Sequence changes in a nanobody against a DUF6876 family protein

The target is a DUF6876 family protein from Bacteroidota.

Target sequence: METTLSPQEIRENLAQFHGTENFYKHPLCNVIWTDGAQYVIDSCNAHWLVSDVSIQCDALKDKSEFIKVQLSCENEKGTLEYTNGNGKLLHVHEYRYTDFPLDVIAFYYTNGTLLLPSEY

Starting nanobody, numbered sequentially from its first residue: QVQLVESGGGLVQPGGSLRLSCAASGSISDFYLVGWYRQAPGEQRESVASMLYDDITNYADSVKGRFTISRDNAKNTVALQMNSLKPEDTAVYYCHAYKSYSRRSTLYWGQGTQVTVSS

Predicted complex (target, then binder):
């Protein structure tokens, strides 16, 4: 009934976010996110992901000014890896089950803001 | 659905202690984050203490060394031990919890309990 985008179409649209017009605030921590991150929420039904990542990055902010977050999904399982700007692992979180539609996605966290790499 | 009910608030003299408790109607062992907020009249709401699923705790600077968050997974309770209370700690204290299912997330709030520190 409704138009449902394929994973490939979603990935292509993610690449189109080069900046943001709006910021969205997390209800539990001092993190905001961009239109690109909001698009992930909307297109992937993934508020849970953006929310979890925001909370964890807020807890890690004193260890690194810049954090790269990567979710990798395989066999309905997911792994979130948090690294600094030099690839040093800061934290790993495992999901025993996820229906996230993409095999991989990344976010950057800097200065209280969660954004897509294309928006950086 | 999980409901959170706070207890343990009241009137206490400066320098005194209170222990707030937050009873959950379901299991808290799987919560990603539990914690306490407070809000005084005319002030912004402030996070007081939180505990992540991996037991990392965070405290507001104004309460470090005086307040301690803890949880008891067997009793499904979260507690805030408040020592050396000051008049500026007067506020309504809210328990909150955040649960993530990797397909959706749910935020739970209690109704609040009043803490008044006054002679």
């Amino acid at each position: 009934m409704e138009t449902t985008l394929s994973p490939q179409e979603i990935r292509e649209n993610l690449a189109q976010f080069h900046g943001t017009e709006n910021f969205y605030k997390h209800p539990l921590c001092n993190v905001i996110w961009t239109d690109g991150a909001q698009y992930v929420i909307d297109s992937c039904n993934a508020h849970w992901l953006v929310s979890d990542v925001s909370i964890q990055c807020d807890a890690l902010k004193d260890k690194s000014e810049f954090i790269k977050v990567q979710l990798s999904c395989e066999n309905e399982k997911g792994t979130l890896e948090y690294t600094n700007g030099n690839g040093k692992l800061l934290h790993v979180h495992e999901y025993r089950y996820t229906d996230f539609p993409l095999d991989v996605i990344a976010f950057y966290y800097t200065n209280g803001t969660l954004l897509l790499p294309s928006e950086y | 659905q999980v409901q959170l009910v706070e207890s343990g608030g009241g009137l206490v003299q400066p320098g005194g202690s209170l222990r707030l408790s937050c009873a959950a109607s379901g299991s808290i062992s799987d919560f990603y984050l539990v914690g306490w907020y407070r809000q005084a009249p005319g002030e912004q709401r402030e996070s007081v203490a939180s505990m992540l699923y991996d037991d990392i705790t965070n405290y507001a600077d104004s309460v470090k060394g005086r307040f301690t968050i803890s949880r008891d997974n067997a009793k499904n309770t979260v507690a805030l031990q408040m020592n050396s209370l000051k008049p500026e700690d007067t506020a309504v204290y809210y328990c909150h919890a955040y649960k993530s299912y990797s397909r959706r997330s749910t935020l739970y709030w209690g109704q609040g309990t009043q803490v008044t520190v006054s002679s």

Every structure and every binding outcome described here was computed by a model; none was measured in a laboratory.

1. The first mutant carried two changes to the parent sequence: tyrosine 53 to glutamate in CDR2 and serine 105 to phenylalanine in CDR3. Predicted affinity stayed about the same, so the parent was kept. Tyr53 had hydrogen-bonded to the target's Gln56, His91 and His93 and lain against His93; Glu53 kept only the hydrogen bond to His93. Phe105 spread over the target's His47, Trp48 and Ser51, where Ser105 had touched Trp48 alone. The added aromatic surface may have offset the lost hydrogen bonds.

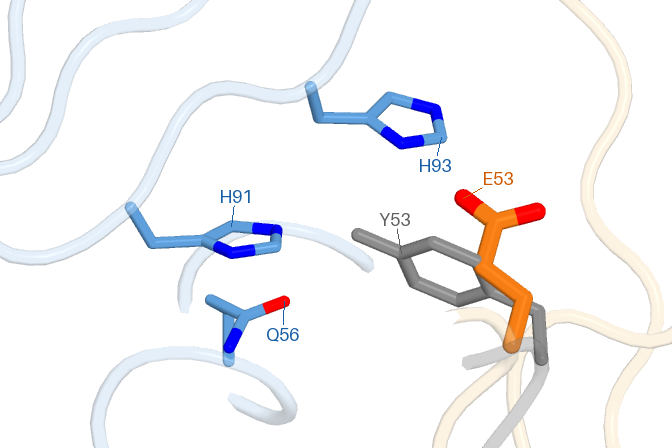
Tyrosine 53 to glutamate near the target's Gln56, His91 and His93, with the old side chain gray, the new one orange and target residues blue. Throughout, dashed lines are the polar contacts of just the one model drawn; the text follows the consensus of the predictions, so the two can differ.

2. The next mutant changed tyrosine 53 to serine and asparagine 58 to tyrosine, both in CDR2. Predicted affinity fell by a large margin, and the parent sequence stayed in place. The model could not settle on a reliable complex, so the new contacts cannot be read. In the parent, Tyr53 bonded to Gln56, His91 and His93 of the target, while Asn58 made only slight contact with Ala59. Serine is probably too small to replace tyrosine's ring, though Tyr58 may share the blame.

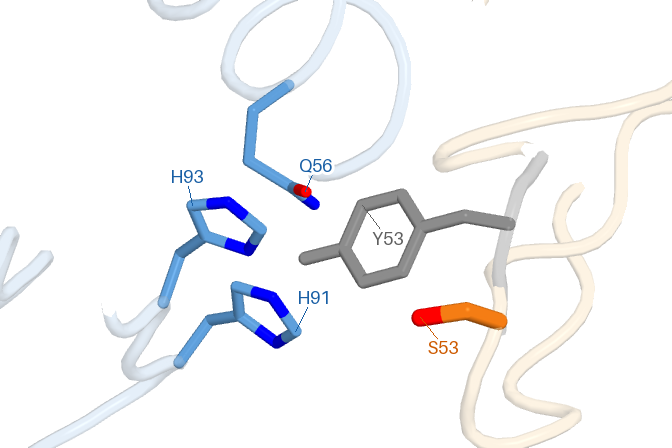
Tyrosine 53 to serine, shown with the target's Gln56, His91 and His93.

3. Here the changes were tyrosine 32 to phenylalanine in CDR1 and aspartate 55 to glycine in CDR2. The mutant was predicted to bind about as well as the parent, which was retained. Phe32 lost the hydrogen bond to the backbone of the target's Asp52 but still lay against Asp52, Ile55 and His93. Residue 55 had no steady target contact before or after. The result suggests that the aromatic ring of Tyr32 counts for more than its hydroxyl.

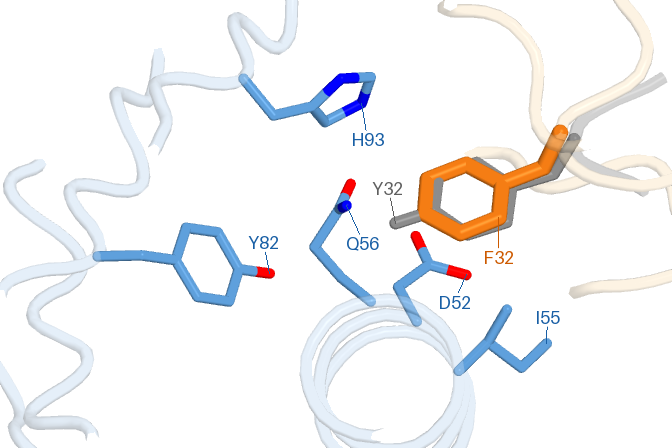
Tyrosine 32 to phenylalanine beside the target's Asp52, Ile55 and His93.

4. This mutant combined leucine 33 to valine in CDR1 with serine 100 to tyrosine in CDR3. It was predicted to bind far worse, and the parent was kept. Leu33 had touched the target's Leu28, and Ser100 had hydrogen-bonded to Asp52. No dependable complex was modelled for the mutant. One plausible reason is bulk: tyrosine is much larger than the serine it replaced, although the smaller Val33 could also have contributed.

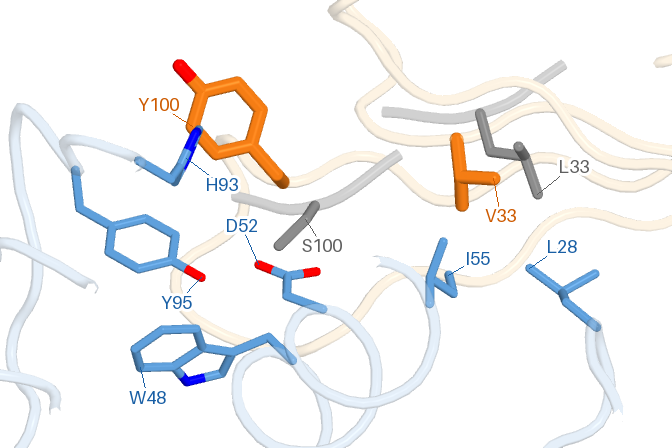
Leucine 33 to valine and serine 100 to tyrosine, near the target's Leu28, Asp52 and Ile55.

5. Tyrosine 53 became isoleucine and arginine 103, in CDR3, became leucine. Predicted affinity dropped sharply, so neither change was carried forward. Arg103 had lain against the target's Tyr97 and Asp99, and Tyr53 had bonded to Gln56, His91 and His93. Both replacements are purely hydrophobic, which may suit these polar surroundings poorly. Again the model gave no trustworthy placement, so the loss cannot be divided between them.

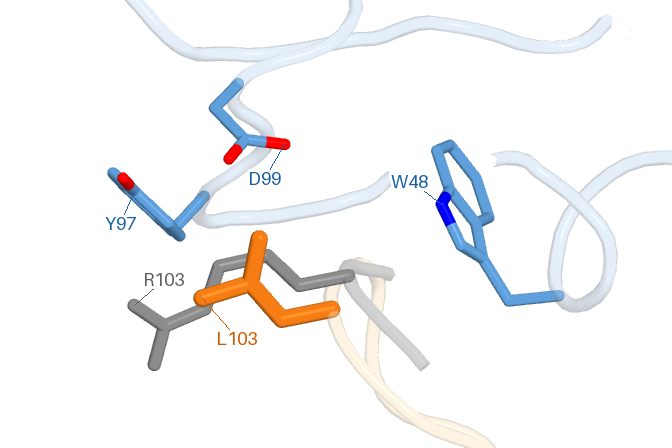
Arginine 103 to leucine near the target's Tyr97 and Asp99.

6. The changes were leucine 33 to methionine in CDR1 and serine 102 to glycine in CDR3. Predicted affinity rose by a large margin, and this mutant became the new parent sequence. Met33 touched both Leu28 and Ile55 of the target, where Leu33 had reached only Leu28. Ser102 had made hydrogen bonds to Trp48 and Tyr97 and contacts with Trp48, Tyr95 and Thr98; Gly102 kept just one backbone hydrogen bond, now to Thr98. Methionine's longer side chain may explain part of the gain, but the two changes were not tested apart, and the contacts lost at 102 do not themselves account for it.

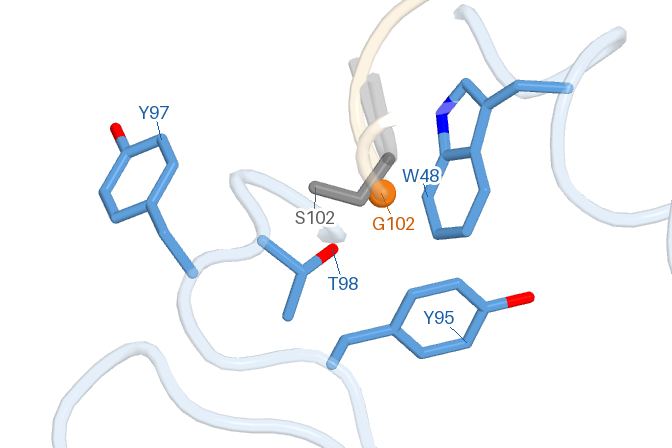
Serine 102 to glycine beside the target's Trp48, Tyr95, Tyr97 and Thr98.

7. In the new parent, tyrosine 53 was changed to alanine and glycine 102 to glutamine. The mutant was predicted to bind far worse, and the parent stood. Ala53 lost every steady contact that Tyr53 had made with the target's Gln56, His91 and His93, and the neighboring Asp54 no longer lay against His91. Gln102 lost the backbone hydrogen bond to Thr98. Alanine has neither a ring nor a polar group with which to replace tyrosine, a likely part of the loss.

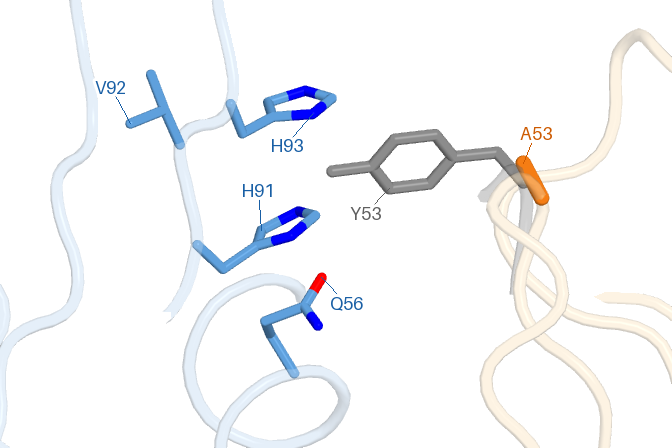
Tyrosine 53 to alanine, with the target's Gln56, His91 and His93.

8. Aspartate 54 in CDR2 was changed to histidine, together with glycine 102 to isoleucine. Predicted affinity fell heavily, leaving the parent unchanged. Asp54 had hydrogen-bonded to the target's His91 and rested against it, while Gly102 had used its backbone to bond to Thr98. The mutant's complex was too uncertain to interpret. Exchanging an acidic partner of His91 for another histidine may have been unfavorable, but bulk at 102 is an equally open explanation.

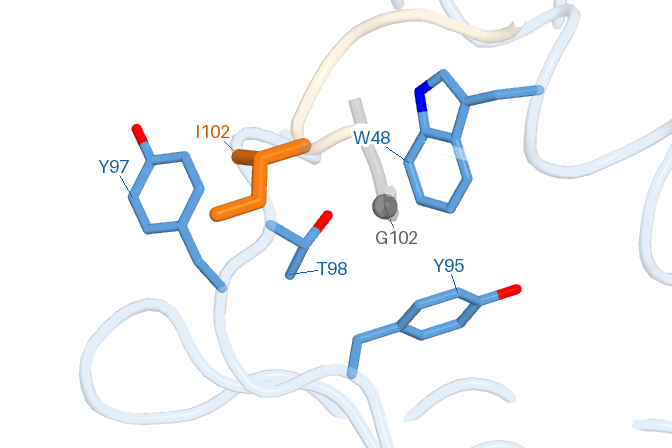
Glycine 102 to isoleucine, laid onto the parent's pose near the target's Trp48, Tyr97 and Thr98.

9. Two CDR3 changes came next: tyrosine 98 to asparagine and glycine 102 to alanine. The predicted loss of affinity was large, and the parent was retained. Tyr98 had lain against Leu28, Ser51 and Ile55 of the target and hydrogen-bonded to Ser51 and Asp52. Asparagine is polar but has no aromatic surface to cover the same patch, a probable weakness. With no reliable complex, the share due to Ala102 remains unknown.

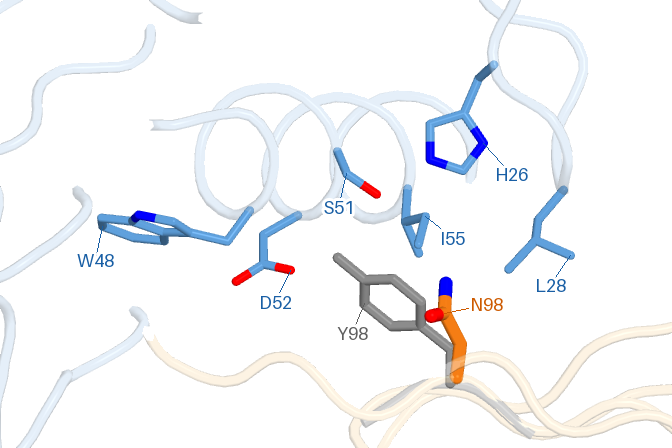
Tyrosine 98 to asparagine, laid onto the parent's pose near the target's Leu28, Ser51, Asp52 and Ile55.

10. This mutant had tyrosine 32 changed to histidine and arginine 103 to valine. It was predicted to bind worse, a plain rather than a large decline, and was set aside. His32 touched only the target's His93, losing Asp52 and Ile55. Val103 still lay against Tyr97 and Asp99 and added Thr98. The contacts therefore point toward position 32, where histidine's smaller ring may cover less surface, without ruling out a cost from losing arginine's charge.

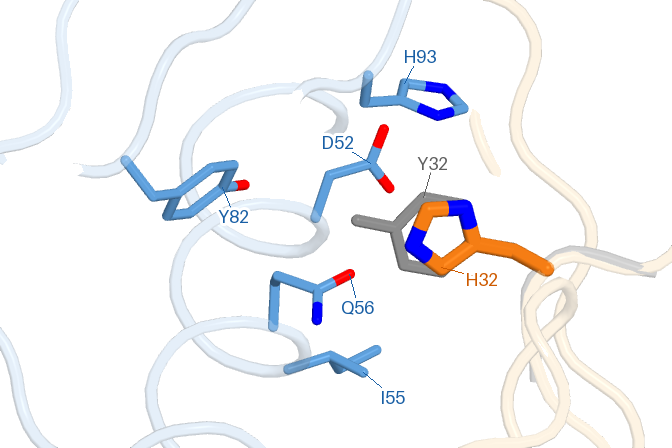
Tyrosine 32 to histidine beside the target's Asp52, Ile55 and His93.

11. Histidine 96 was changed to tyrosine and tyrosine 98 to arginine, both in CDR3. Predicted affinity fell by a large amount; the parent sequence remained. His96 had touched the target's Leu28, and Tyr98 had joined Leu28, Ser51, Asp52 and Ile55. Arginine would put a charge where an aromatic ring had met hydrophobic residues, a reasonable source of trouble. No convincing complex was modelled to test that idea or to isolate Tyr96.

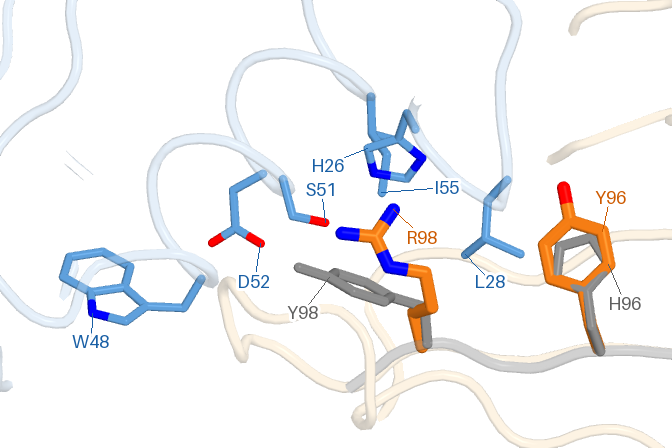
Histidine 96 to tyrosine and tyrosine 98 to arginine, laid onto the parent's pose near the target's Leu28, Ser51 and Asp52.

12. Tyrosine 32 became threonine and serine 100 became lysine. The mutant was predicted to bind far worse, so the parent was kept. The modelled nanobody sat differently on the target: Thr32 had no steady contact, and Lys100 hydrogen-bonded to the target's Tyr24 instead of Asp52, the partner of Ser100. Threonine lacks the aromatic surface that Tyr32 had offered, which may have helped to unsettle the original arrangement.

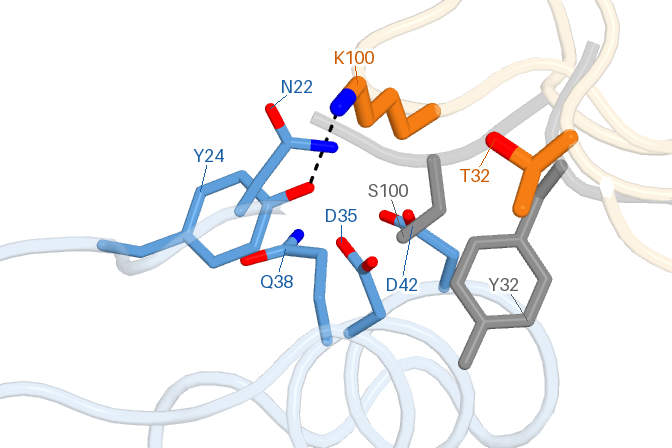
Tyrosine 32 to threonine and serine 100 to lysine, with the old binder laid onto the new pose near the target's Tyr24.

13. The changes were isoleucine 56 to leucine and asparagine 58 to isoleucine, both in CDR2. Predicted affinity rose, and the mutant became the parent sequence. Leu56 touched the target's Ala59 and Leu60, where Ile56 had met only Ala59. Ile58 gave up a hydrogen bond to Asp58 but lay against Asp58 and Ala59. Greater hydrophobic contact with this helix probably helped, although the two changes cannot be credited separately.

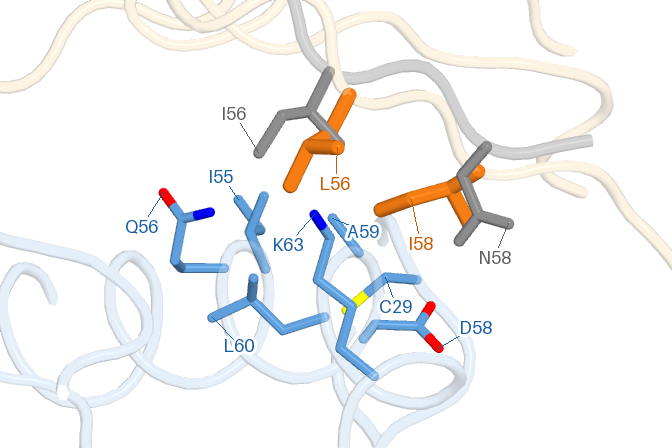
Isoleucine 56 to leucine and asparagine 58 to isoleucine near the target's Asp58, Ala59 and Leu60.

14. Serine 105 was changed to aspartate and leucine 107 to threonine, both in CDR3. The mutant was predicted to bind better and was carried forward as the parent. Ser105 had made only slight contact with the target's Trp48; Asp105 hydrogen-bonded to His47 and to the backbone of Trp48, and lay against both residues. Thr107 kept the contact with Leu28. An acidic group beside a histidine is a plausible source of the gain, but Thr107 was not tested alone.

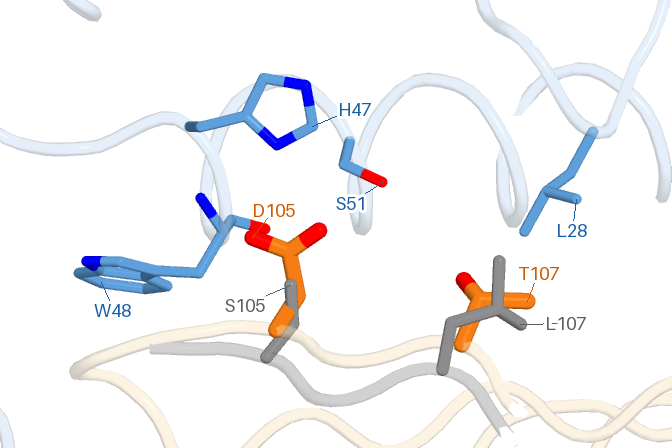
Serine 105 to aspartate and leucine 107 to threonine near the target's Leu28, His47 and Trp48.

15. Aspartate 54 was changed to serine and isoleucine 58 to tyrosine. Predicted affinity fell sharply, and the parent was retained. The modelled pose shifted: Ser54 bonded to the target's Asp52 and touched His93, whereas Asp54 had bonded to Gln56 and His91. Tyr58 moved to Leu28, leaving Asp58 and Ala59. Serine lacks aspartate's charge, which may have weakened the hold on His91, but the larger Tyr58 could equally have driven the shift.

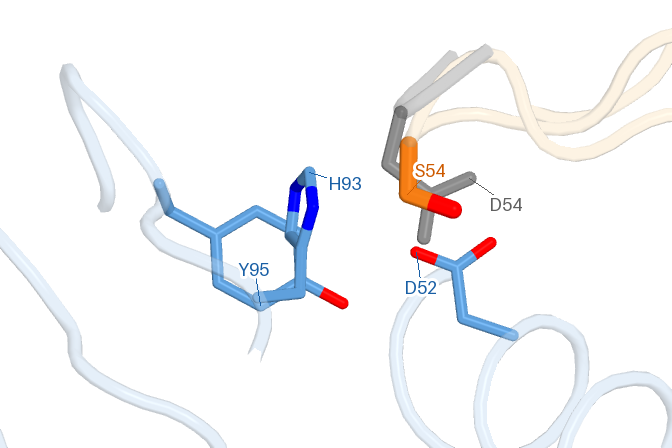
Aspartate 54 to serine, with the old binder laid onto the new pose near the target's Asp52 and His93.

16. This mutant changed serine 100 to alanine and glycine 102 to lysine. It was predicted to bind far worse and was not adopted. Ala100 lost the hydrogen bond to the target's Asp52 and touched Trp48 instead. Lys102 gained a salt bridge to Asp99 and contacts with Asn45 and Trp48, yet Tyr98 lost its hydrogen bond to Asp52 and Ile58 its contact with Asp58. The new charge pairing evidently did not make up for the disturbed contacts elsewhere.

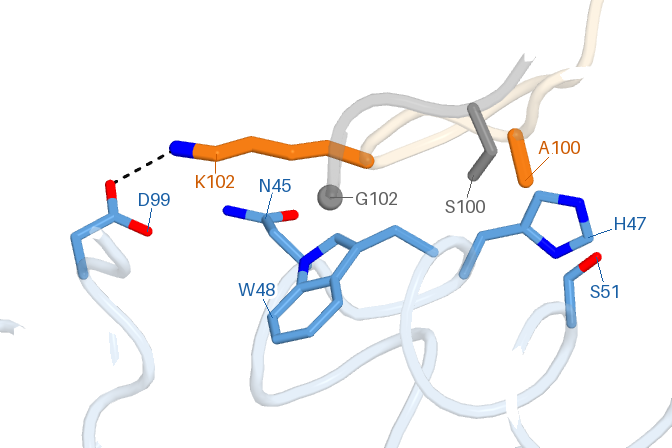
Serine 100 to alanine and glycine 102 to lysine, with the old binder laid onto the new pose near the target's Asn45, Trp48 and Asp99.

17. Methionine 33 was changed to isoleucine and aspartate 54 to leucine. A large fall in predicted affinity followed, and the parent stayed. Met33 had touched the target's Leu28 and Ile55; Asp54 had bonded to Gln56 and His91. Leucine cannot form those side-chain hydrogen bonds, a likely cost. Because the complex was not modelled reliably, any effect of Ile33 is hidden.

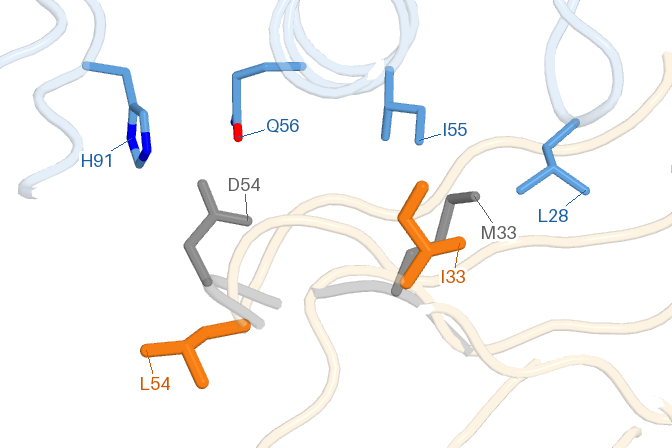
Methionine 33 to isoleucine and aspartate 54 to leucine, laid onto the parent's pose near the target's Leu28, Ile55, Gln56 and His91.

18. Tyrosine 53 became glutamine and aspartate 54 became leucine. The mutant was predicted to bind far worse, so the parent held. Gln53 and Leu54 kept only faint contact with the target's His93 and His91, and the hydrogen bonds from both positions disappeared. Leu56 also lost Ala59 and Leu60. Glutamine is polar but has no ring, so it may be a poor stand-in for tyrosine here.

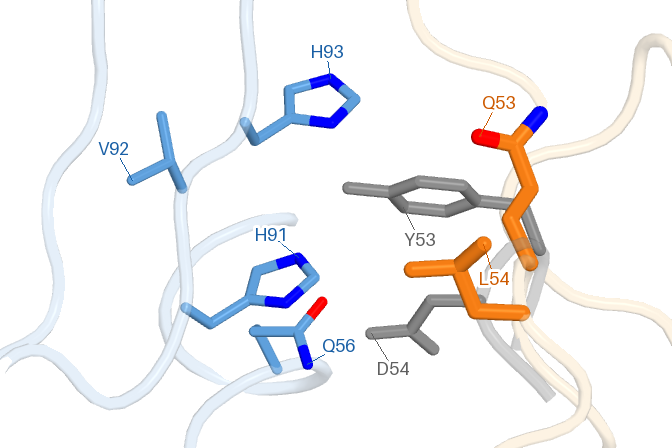
Tyrosine 53 to glutamine and aspartate 54 to leucine near the target's Gln56, His91 and His93.

19. Serine 100 was changed to histidine and glycine 102 to methionine. Predicted affinity again fell by a large margin, and the parent was kept. His100 preserved the hydrogen bond to the target's Asp52 and added contact with Trp48, while Met102 touched Tyr97 but lost the backbone bond to Thr98. Asp105 lost its contacts with Trp48. Extra bulk in CDR3 may have displaced Asp105, though either change could be responsible.

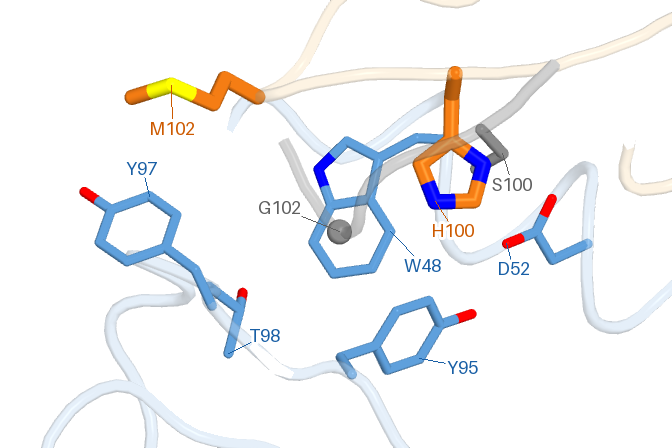
Serine 100 to histidine and glycine 102 to methionine near the target's Trp48, Asp52, Tyr97 and Thr98.

The best design overall was the mutant from trial 14, with a large predicted gain over the starting nanobody. It carried methionine 33, leucine 56, isoleucine 58, glycine 102, aspartate 105 and threonine 107.

Final sequence: QVQLVESGGGLVQPGGSLRLSCAASGSISDFYMVGWYRQAPGEQRESVASMLYDDLTIYADSVKGRFTISRDNAKNTVALQMNSLKPEDTAVYYCHAYKSYGRRDTTYWGQGTQVTVSS

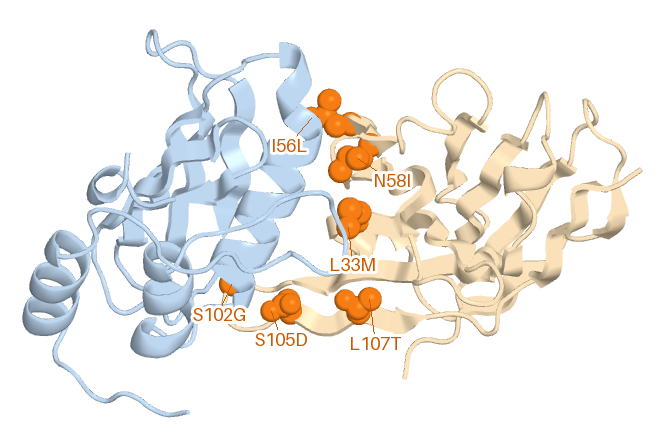
The whole final complex, with the target pale blue, the binder pale orange and the side chains that differ from the start shown as orange spheres.

What this target wants from a binder

The predictions favor an aromatic residue at binder position 32, against the target's Asp52, Ile55 and His93. Phenylalanine served about as well as tyrosine, while histidine and threonine accompanied losses. Tyrosine also looks best at 98, where it covers Leu28 and Ile55 and bonds to Ser51 and Asp52. At 53, tyrosine suits the histidines at 91 and 93; glutamate was tolerated alongside Phe105, but serine, isoleucine, alanine and glutamine all appeared in much weaker mutants.

Hydrophobic side chains are favored at 33, 56 and 58: methionine facing Leu28 and Ile55, then leucine and isoleucine along Asp58, Ala59 and Leu60. Acidic residues are favored at 54, near Gln56 and His91, and at 105, near His47 and Trp48.

Small residues seem safest at 100 and 102. Serine 100 bonds to Asp52, and every replacement tried there came with a large loss. So did every side chain placed on glycine 102, from alanine to lysine. Arginine 103 is best left facing Tyr97 and Asp99, and threonine is acceptable at 107.

Most changes were made in pairs, so these preferences are inferences about positions, not proof of single causes. What the predictions advise avoiding is bulk at 100 and 102, loss of the aromatic rings at 32 and 98, and loss of the acidic group at 54.